# Swapping nanobody side chains against a Tle cognate immunity protein

The target is a Tle cognate immunity protein 4 C-terminal domain-containing protein from Algimonas, possibly just one domain of it. The site is a face of strands bordered by helices and loops.

Target sequence: MFTVELAWFQFDLPDHATIAAVTASPNPLFPDSRVTTQWRVALERFELTAHLSATRDLTEISRAAFDAGEPGLKQFSQNGIPAVRSGAYDRDRTQIDWGFHLNGLTLSFRLMAKAYPKTLPTDAEAREHAEIIASVRRIAQSH

Starting nanobody: EVQLVESGGGVVQPGGSLRLSCVASRISSSFAIMAWYRQTPGNQRDWLATILASGNTYYADSVKGRFTVSRDNAKNTVYLQMNSLRPEDTALYYCRDFFFDYWGQGTLVTVSS

Predicted starting complex, target first:
Amino acid sequence: MFTVELAWFQFDLPDHATIAAVTASPNPLFPDSRVTTQWRVALERFELTAHLSATRDLTEISRAAFDAGEPGLKQFSQNGIPAVRSGAYDRDRTQIDWGFHLNGLTLSFRLMAKAYPKTLPTDAEAREHAEIIASVRRIAQSH
Amino acid sequence: EVQLVESGGGVVQPGGSLRLSCVASRISSSFAIMAWYRQTPGNQRDWLATILASGNTYYADSVKGRFTVSRDNAKNTVYLQMNSLRPEDTALYYCRDFFFDYWGQGTLVTVSS
């Protein structure tokens, strides 16, 4: 596992992960500076995209979907960070989205199968994806 | 990366109908939370409709009963069917991916006599 920083978020990637692309853009909250806003990561049969935006509070998205009883939308907390998940592993088309909201920024993840069909994970692949998401946390501050 | 392309805009008379399309690259749009917005000059973008991964839909009061959002997973396309169009529906129409805040370039709808 190695650590990636995006604004005030950190997350870990497995050592076999291949970085397909990185995008740097003006910081969504501080436009006079630039930050990495996107990582596109190859995980063998899957691709994971991490994206940073100043898109509004995830509460609007999750509240509307939650109130309507949207199957597969779940609210949770990850290391004290409010989060939502939508989507699922699917035999024909896997897509899972997560969103984490901290201090006016949203860190979103999208997991997609690279090749169609056979987009269900092995147990090891599913565990690896879960470990990446479980690693999402605030950046480490100076000691 | 995801690319969203809107199309189907044009000029119609009041009471007319149009169907807008939003085509997404890659396979993500069929499971994403997608929304339609519109914008008139000098104003903020207004939310119109949302379609969830489940297929459930939600509408702003101003368009409820006149607009219908739908999707075709095989084509990675989301549609906005607009009926009973009014001059105040004249705007630039955008589709959006809610999680990743991707926007299309917009397609212009003009409702005039």

The structures and outcomes here are computed, so each effect on binding is a model's plausible guess that nobody has measured. Residues are numbered sequentially along each chain, without an antibody numbering scheme. Every swap is in the binder, and each step is compared with the template, the best design so far.

## Step 1: F31T + A53L + Y58F

Q: What follows from F31T in CDR1 with A53L + Y58F in CDR2?

A: The variant comes out about level in the prediction, so the template stays. Binder T31 gives up packing on target D90 but hydrogen-bonds to Q95. Binder L53 gains a backbone hydrogen bond to target E70, and F58 settles against target A64, A65 and A68. Losses elsewhere, including the bond from binder S30 to target R93, may offset these gains.

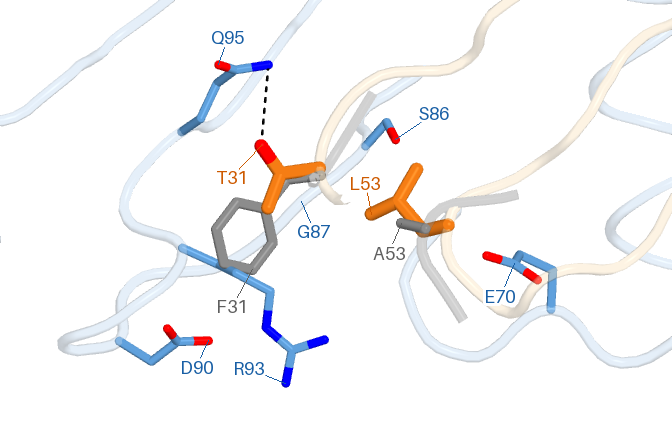
F31T + A53L near target E70, R93 and Q95, with old side chains gray, new ones orange and target residues blue. These views use one predicted model apiece and draw its polar contacts as dashes; the text counts only contacts that most of the models share.

## Step 2: S54G + F99K + Y102N

Q: How does S54G in CDR2 fare with F99K + Y102N in CDR3?

A: It falls far behind in the prediction, with no reliable binding mode. In the template, binder S54 hydrogen-bonds to target E70 and Y102 to target Q38, while F99 lies against target V84, S86, D97, W98 and G99. Lysine brings a charge to that partly nonpolar patch, a plausible cost, though all three swaps could contribute.

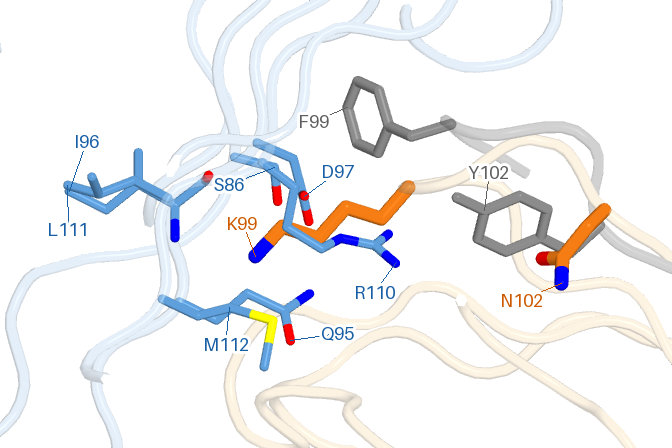
F99K + Y102N laid onto the template's pose, near target S86, D97 and R110.

## Step 3: F31T + Y58L + D101N

Q: What about F31T + Y58L + D101N, one swap in each CDR?

A: The prediction is essentially a tie, and none is kept. Binder T31 only grazes target Q95, while L58 rests on target A64 and A65. Binder N101 trades contact with target S53 for a hydrogen bond to the target's S33 backbone. The phenylalanine at binder position 31 appears dispensable.

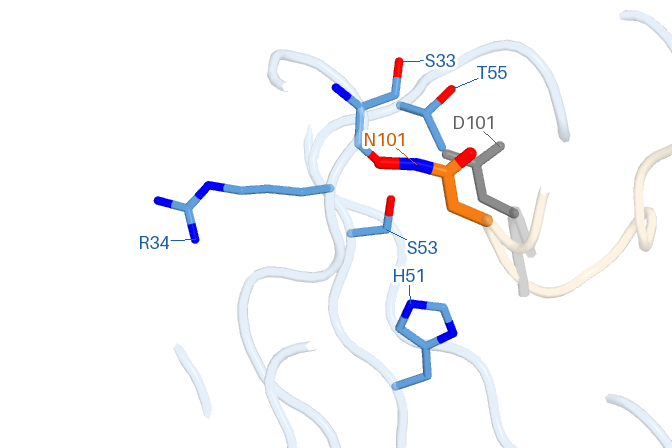
D101N beside target S33, S53 and T55.

## Step 4: D97N + F99L + Y102H

Q: What happens with D97N + F99L + Y102H, all in CDR3?

A: The design comes out far behind, and the model cannot place it confidently. Binder D97 forms a salt bridge with target R110 in the template, which neutral asparagine cannot do. Leucine lacks the broad ring of binder F99, and histidine is shorter than the tyrosine that reaches target Q38. Their separate costs are unknown.

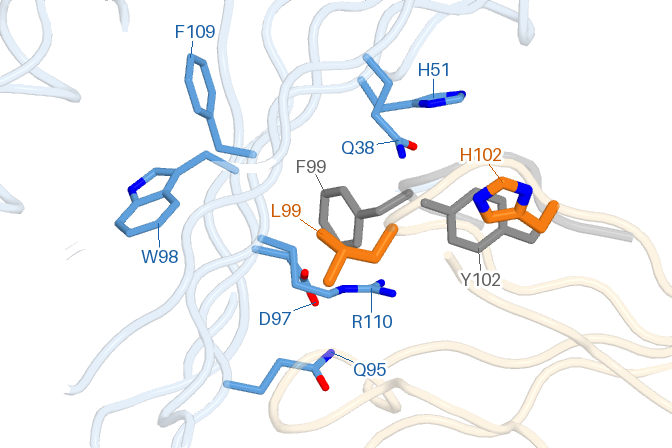
F99L + Y102H laid onto the template's pose, near target Q38, H51 and W98.

## Step 5: S28D + L52F + F98M

Q: Where do S28D in CDR1, L52F in CDR2 and F98M in CDR3 lead?

A: They come out ahead in the prediction and form the new template. Binder F52 keeps the leucine's contact with target E70 and also reaches A65, so a larger nonpolar side chain may cover this helical edge better. Binder M98 still lies against target I61. Binder D28 merely brushes target Q95 and M112, without the serine's backbone bond to Q95. The gain belongs to the set.

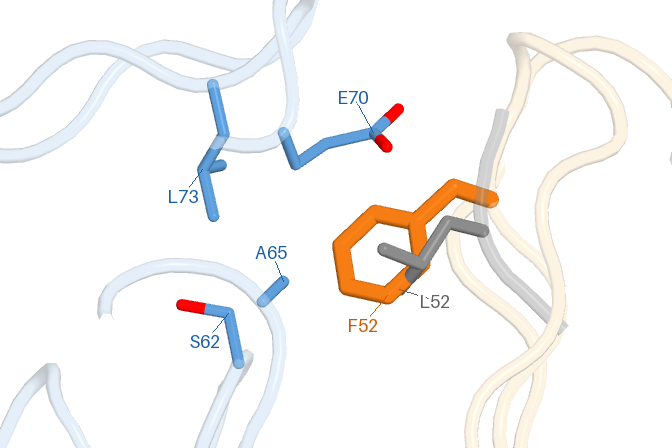
L52F among target A65, E70 and L73.

## Step 6: S54N + Y58S

Q: How does CDR2 respond to S54N + Y58S?

A: This pair lands behind in the prediction and is dropped. In the current template, binder S54 and Y58 both hydrogen-bond to target E70, and the tyrosine also covers A65 and A68. Binder N54 rests on target G72 instead, and S58 finds no lasting partner. Losing both bonds and the ring's packing probably explains the decline.

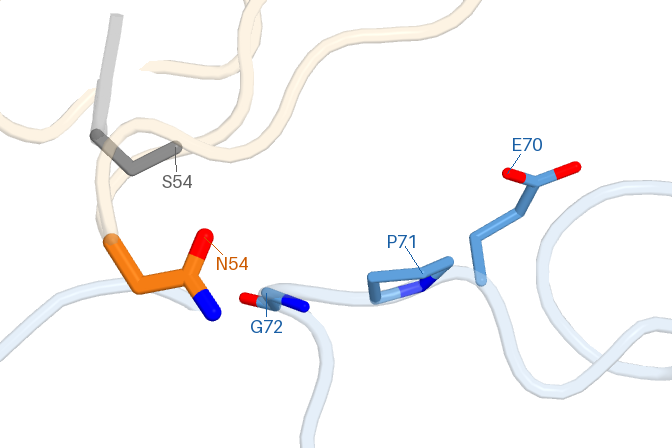
S54N beside target E70, P71 and G72.

## Step 7: A53R + F99L

Q: What comes of A53R in CDR2 with F99L in CDR3?

A: The prediction puts it far behind, without a dependable pose. Binder A53 has no steady partner to lose, whereas F99 covers the strands around target V84 and W98. Leucine has now appeared twice in poorly placed variants, suggesting that nonpolar character alone is insufficient, although the bulky arginine could also interfere.

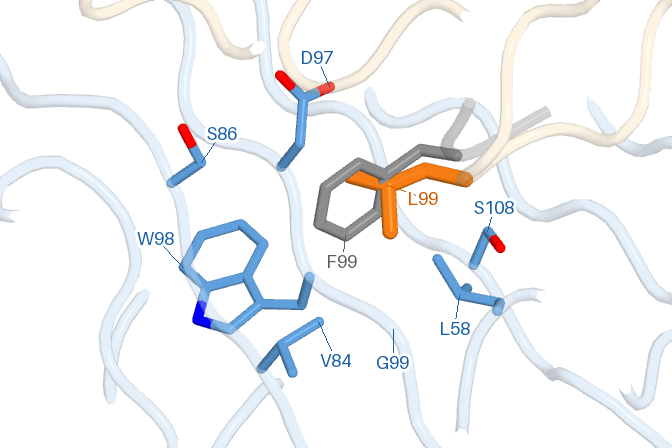
F99L near target V84, S86 and W98.

## Step 8: F31S + F100M

Q: What is the effect of F31S in CDR1 with F100M in CDR3?

A: The pair comes out ahead in the prediction, and both swaps join the template. Binder S31 keeps contact with target Q95 but leaves R93. Binder M100 preserves the ring's packing on target T49, H51, S108, F109 and R110, and the backbone bond to H51. Elsewhere, binder R45 meets target F30, T50 meets target I61, and D101 meets target H51. The less bulky side chains may let the nanobody seat more closely.

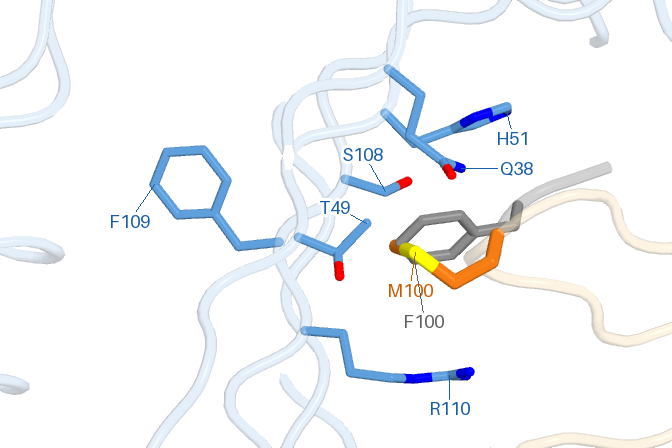
F100M among target T49, H51, F109 and R110.

## Step 9: F52L + D97I

Q: What if F52L restores the CDR2 leucine while D97I changes CDR3?

A: The result is far behind, with no trustworthy predicted pose. The swaps remove the binder's ring from target I61, A65 and E70, and the charge that pairs with target R110. Earlier designs dock with leucine at 52, so the lost salt bridge is the likelier cause.

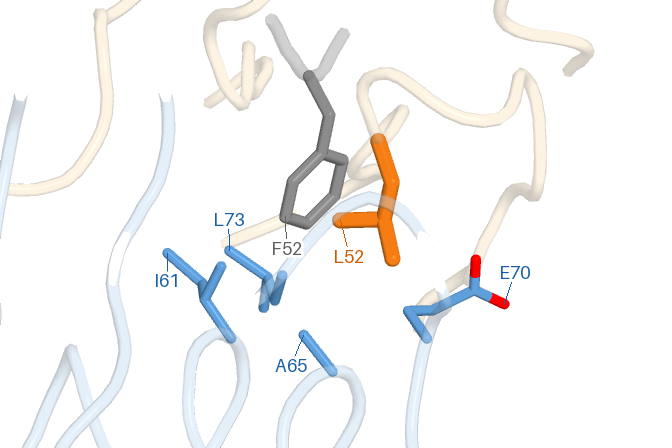
F52L near target I61, A65 and E70.

## Step 10: F99Y + D101Y

Q: How do two CDR3 tyrosines, F99Y + D101Y, perform?

A: They finish far behind in the prediction. Binder Y99 keeps most of the phenylalanine's packing and hydrogen-bonds to target S86, while binder I33 loses its contact with that serine. Binder Y101 extends from target H51 to S53 and T55. The contacts do not clearly explain the drop, though the partly nonpolar patch may suit an added hydroxyl poorly.

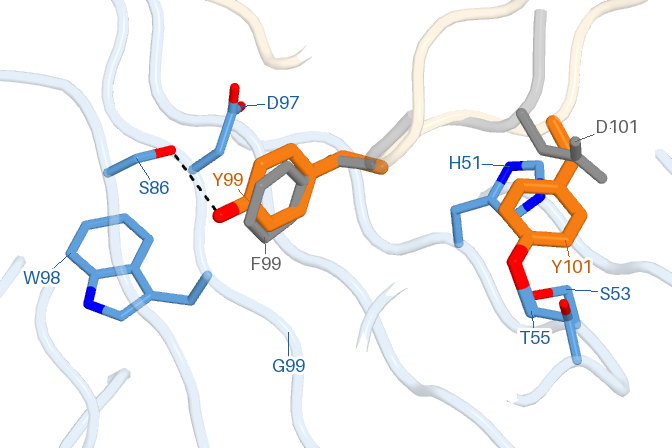
F99Y + D101Y with target H51, T55, S86 and W98.

## Step 11: S31E + D101L

Q: What does S31E in CDR1 do alongside D101L in CDR3?

A: The prediction leaves this variant far behind. Yet binder E31 gains a salt bridge with target R93 and hydrogen bonds to T94 and Q95, and L101 touches target S33 and S53 as well as H51. Binder Y58 does lose its packing on target A65, but the contacts leave so large a fall unexplained.

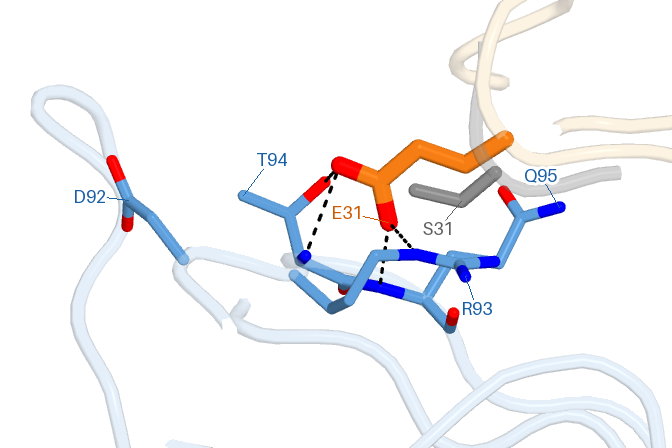
S31E beside target R93, T94 and Q95.

## Step 12: Y58F + D97E

Q: How do the conservative swaps Y58F in CDR2 and D97E in CDR3 compare?

A: Together they come out far behind in the prediction. Binder F58 still covers target A65 but has no hydroxyl for E70. Binder E97 keeps the salt bridge to target R110, yet its longer side chain brings negative charge near the target's own D97. Repulsion is a plausible cause. Y58F is tolerated in step 1, but that template lacks the tyrosine's bond to E70.

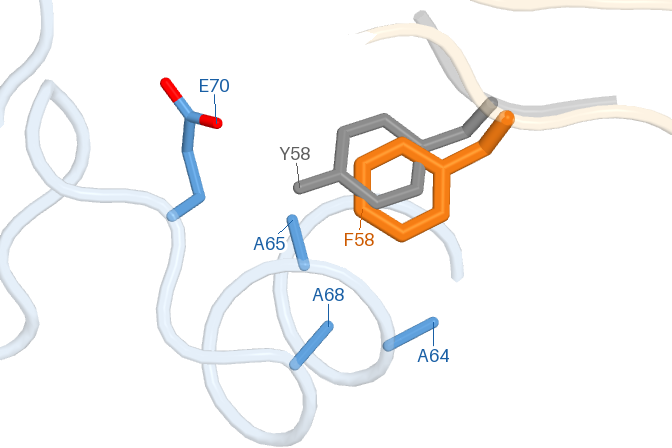
Y58F beside target A65, A68 and E70.

## Step 13: A32P + Y102I

Q: What follows from A32P in CDR1 with Y102I in CDR3?

A: This design trails far behind in the prediction, and its pose shifts. Binder P32 presses on target S86 and D97, where alanine makes only faint contact with the strands. Binder I102 cannot keep the tyrosine's hydrogen bond to target Q38. Binder D28 and S31 also lose their hold on target Q95, perhaps because rigid proline reshapes the loop.

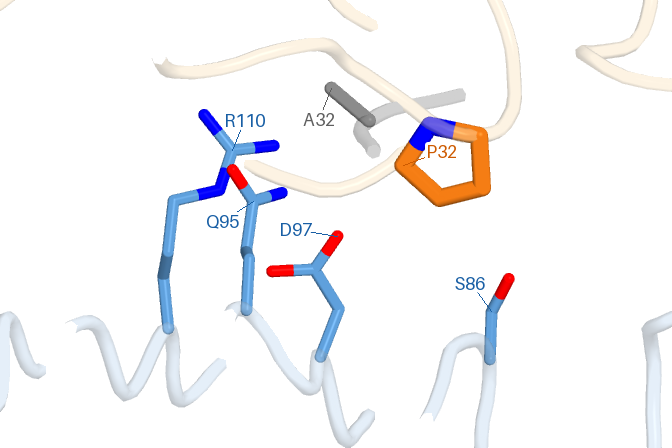
A32P near target S86, Q95 and D97.

## Step 14: R26V + D97N + Y102F

Q: Where does R26V in CDR1 leave the design when joined by D97N + Y102F in CDR3?

A: It ends up far behind in the prediction. Binder V26 loses only a glancing touch on target M112. Binder N97 loses the salt bridge to target R110 and finds no steady replacement, while F102 lies against target Q38 without hydrogen-bonding. The two polar losses probably matter most.

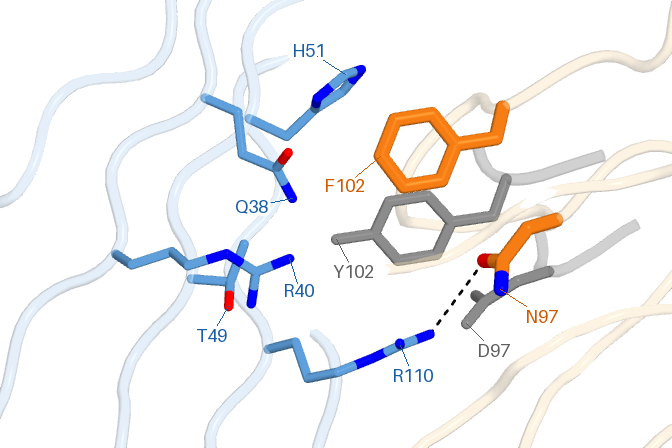
Y102F + D97N near target Q38 and R110.

## Step 15: A32P + D101S

Q: How does A32P in CDR1 fare with D101S in CDR3?

A: Far behind is where the prediction places it, so the template stays. Binder S101 trades packing on target H51 for a hydrogen bond to D57. Binder P32 again meets target S86 and D97, the pose shifts, and binder D28 and S31 lose their contacts with target Q95. That repeat of step 13 points to the proline.

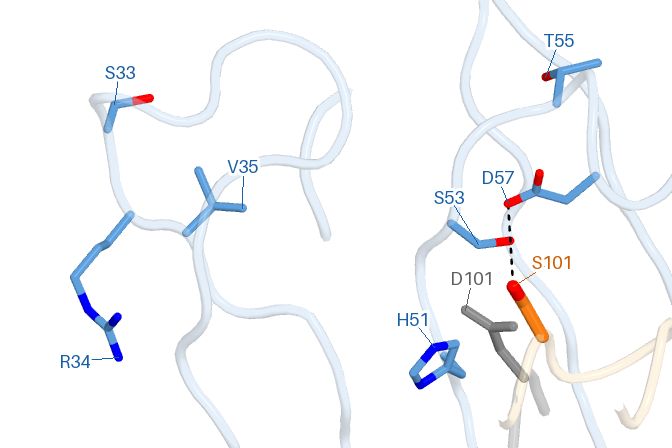
D101S near target H51, T55 and D57.

## The resulting design

The best design is the template from step 8, carrying S28D + F31S + L52F + F98M + F100M. It comes out far ahead of the start in the prediction, with a confidently modelled interface.

Final sequence: EVQLVESGGGVVQPGGSLRLSCVASRIDSSSAIMAWYRQTPGNQRDWLATIFASGNTYYADSVKGRFTVSRDNAKNTVYLQMNSLRPEDTALYYCRDMFMDYWGQGTLVTVSS

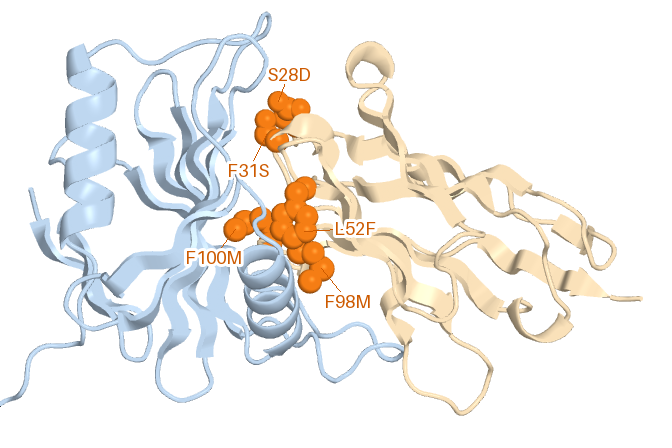
The whole final complex, with the target pale blue, the binder pale orange and side chains that differ from the start as orange spheres.

## What this target wants

The predictions favor a CDR3 with aspartate at 97 for target R110, phenylalanine at 99 over target V84 and W98, and tyrosine at 102 for target Q38. Every variant altering one of these falls far behind, though always alongside other swaps. Methionine suits binder position 98, by target L58 and I61, and position 100, by target H51 and F109.

In CDR2, the predictions favor phenylalanine at 52 against target I61 and A65, with S54 and Y58 offering hydroxyls to target E70. In CDR1, the favored design has D28 and a small S31 beside target Q95.

They disfavor proline at binder position 32, a neutral or longer side chain at 97, and even close substitutes at 99 and 102. Aspartate remains the safest choice at binder position 101, where only asparagine appears in a level variant. Extra contacts alone do not ensure better predicted binding.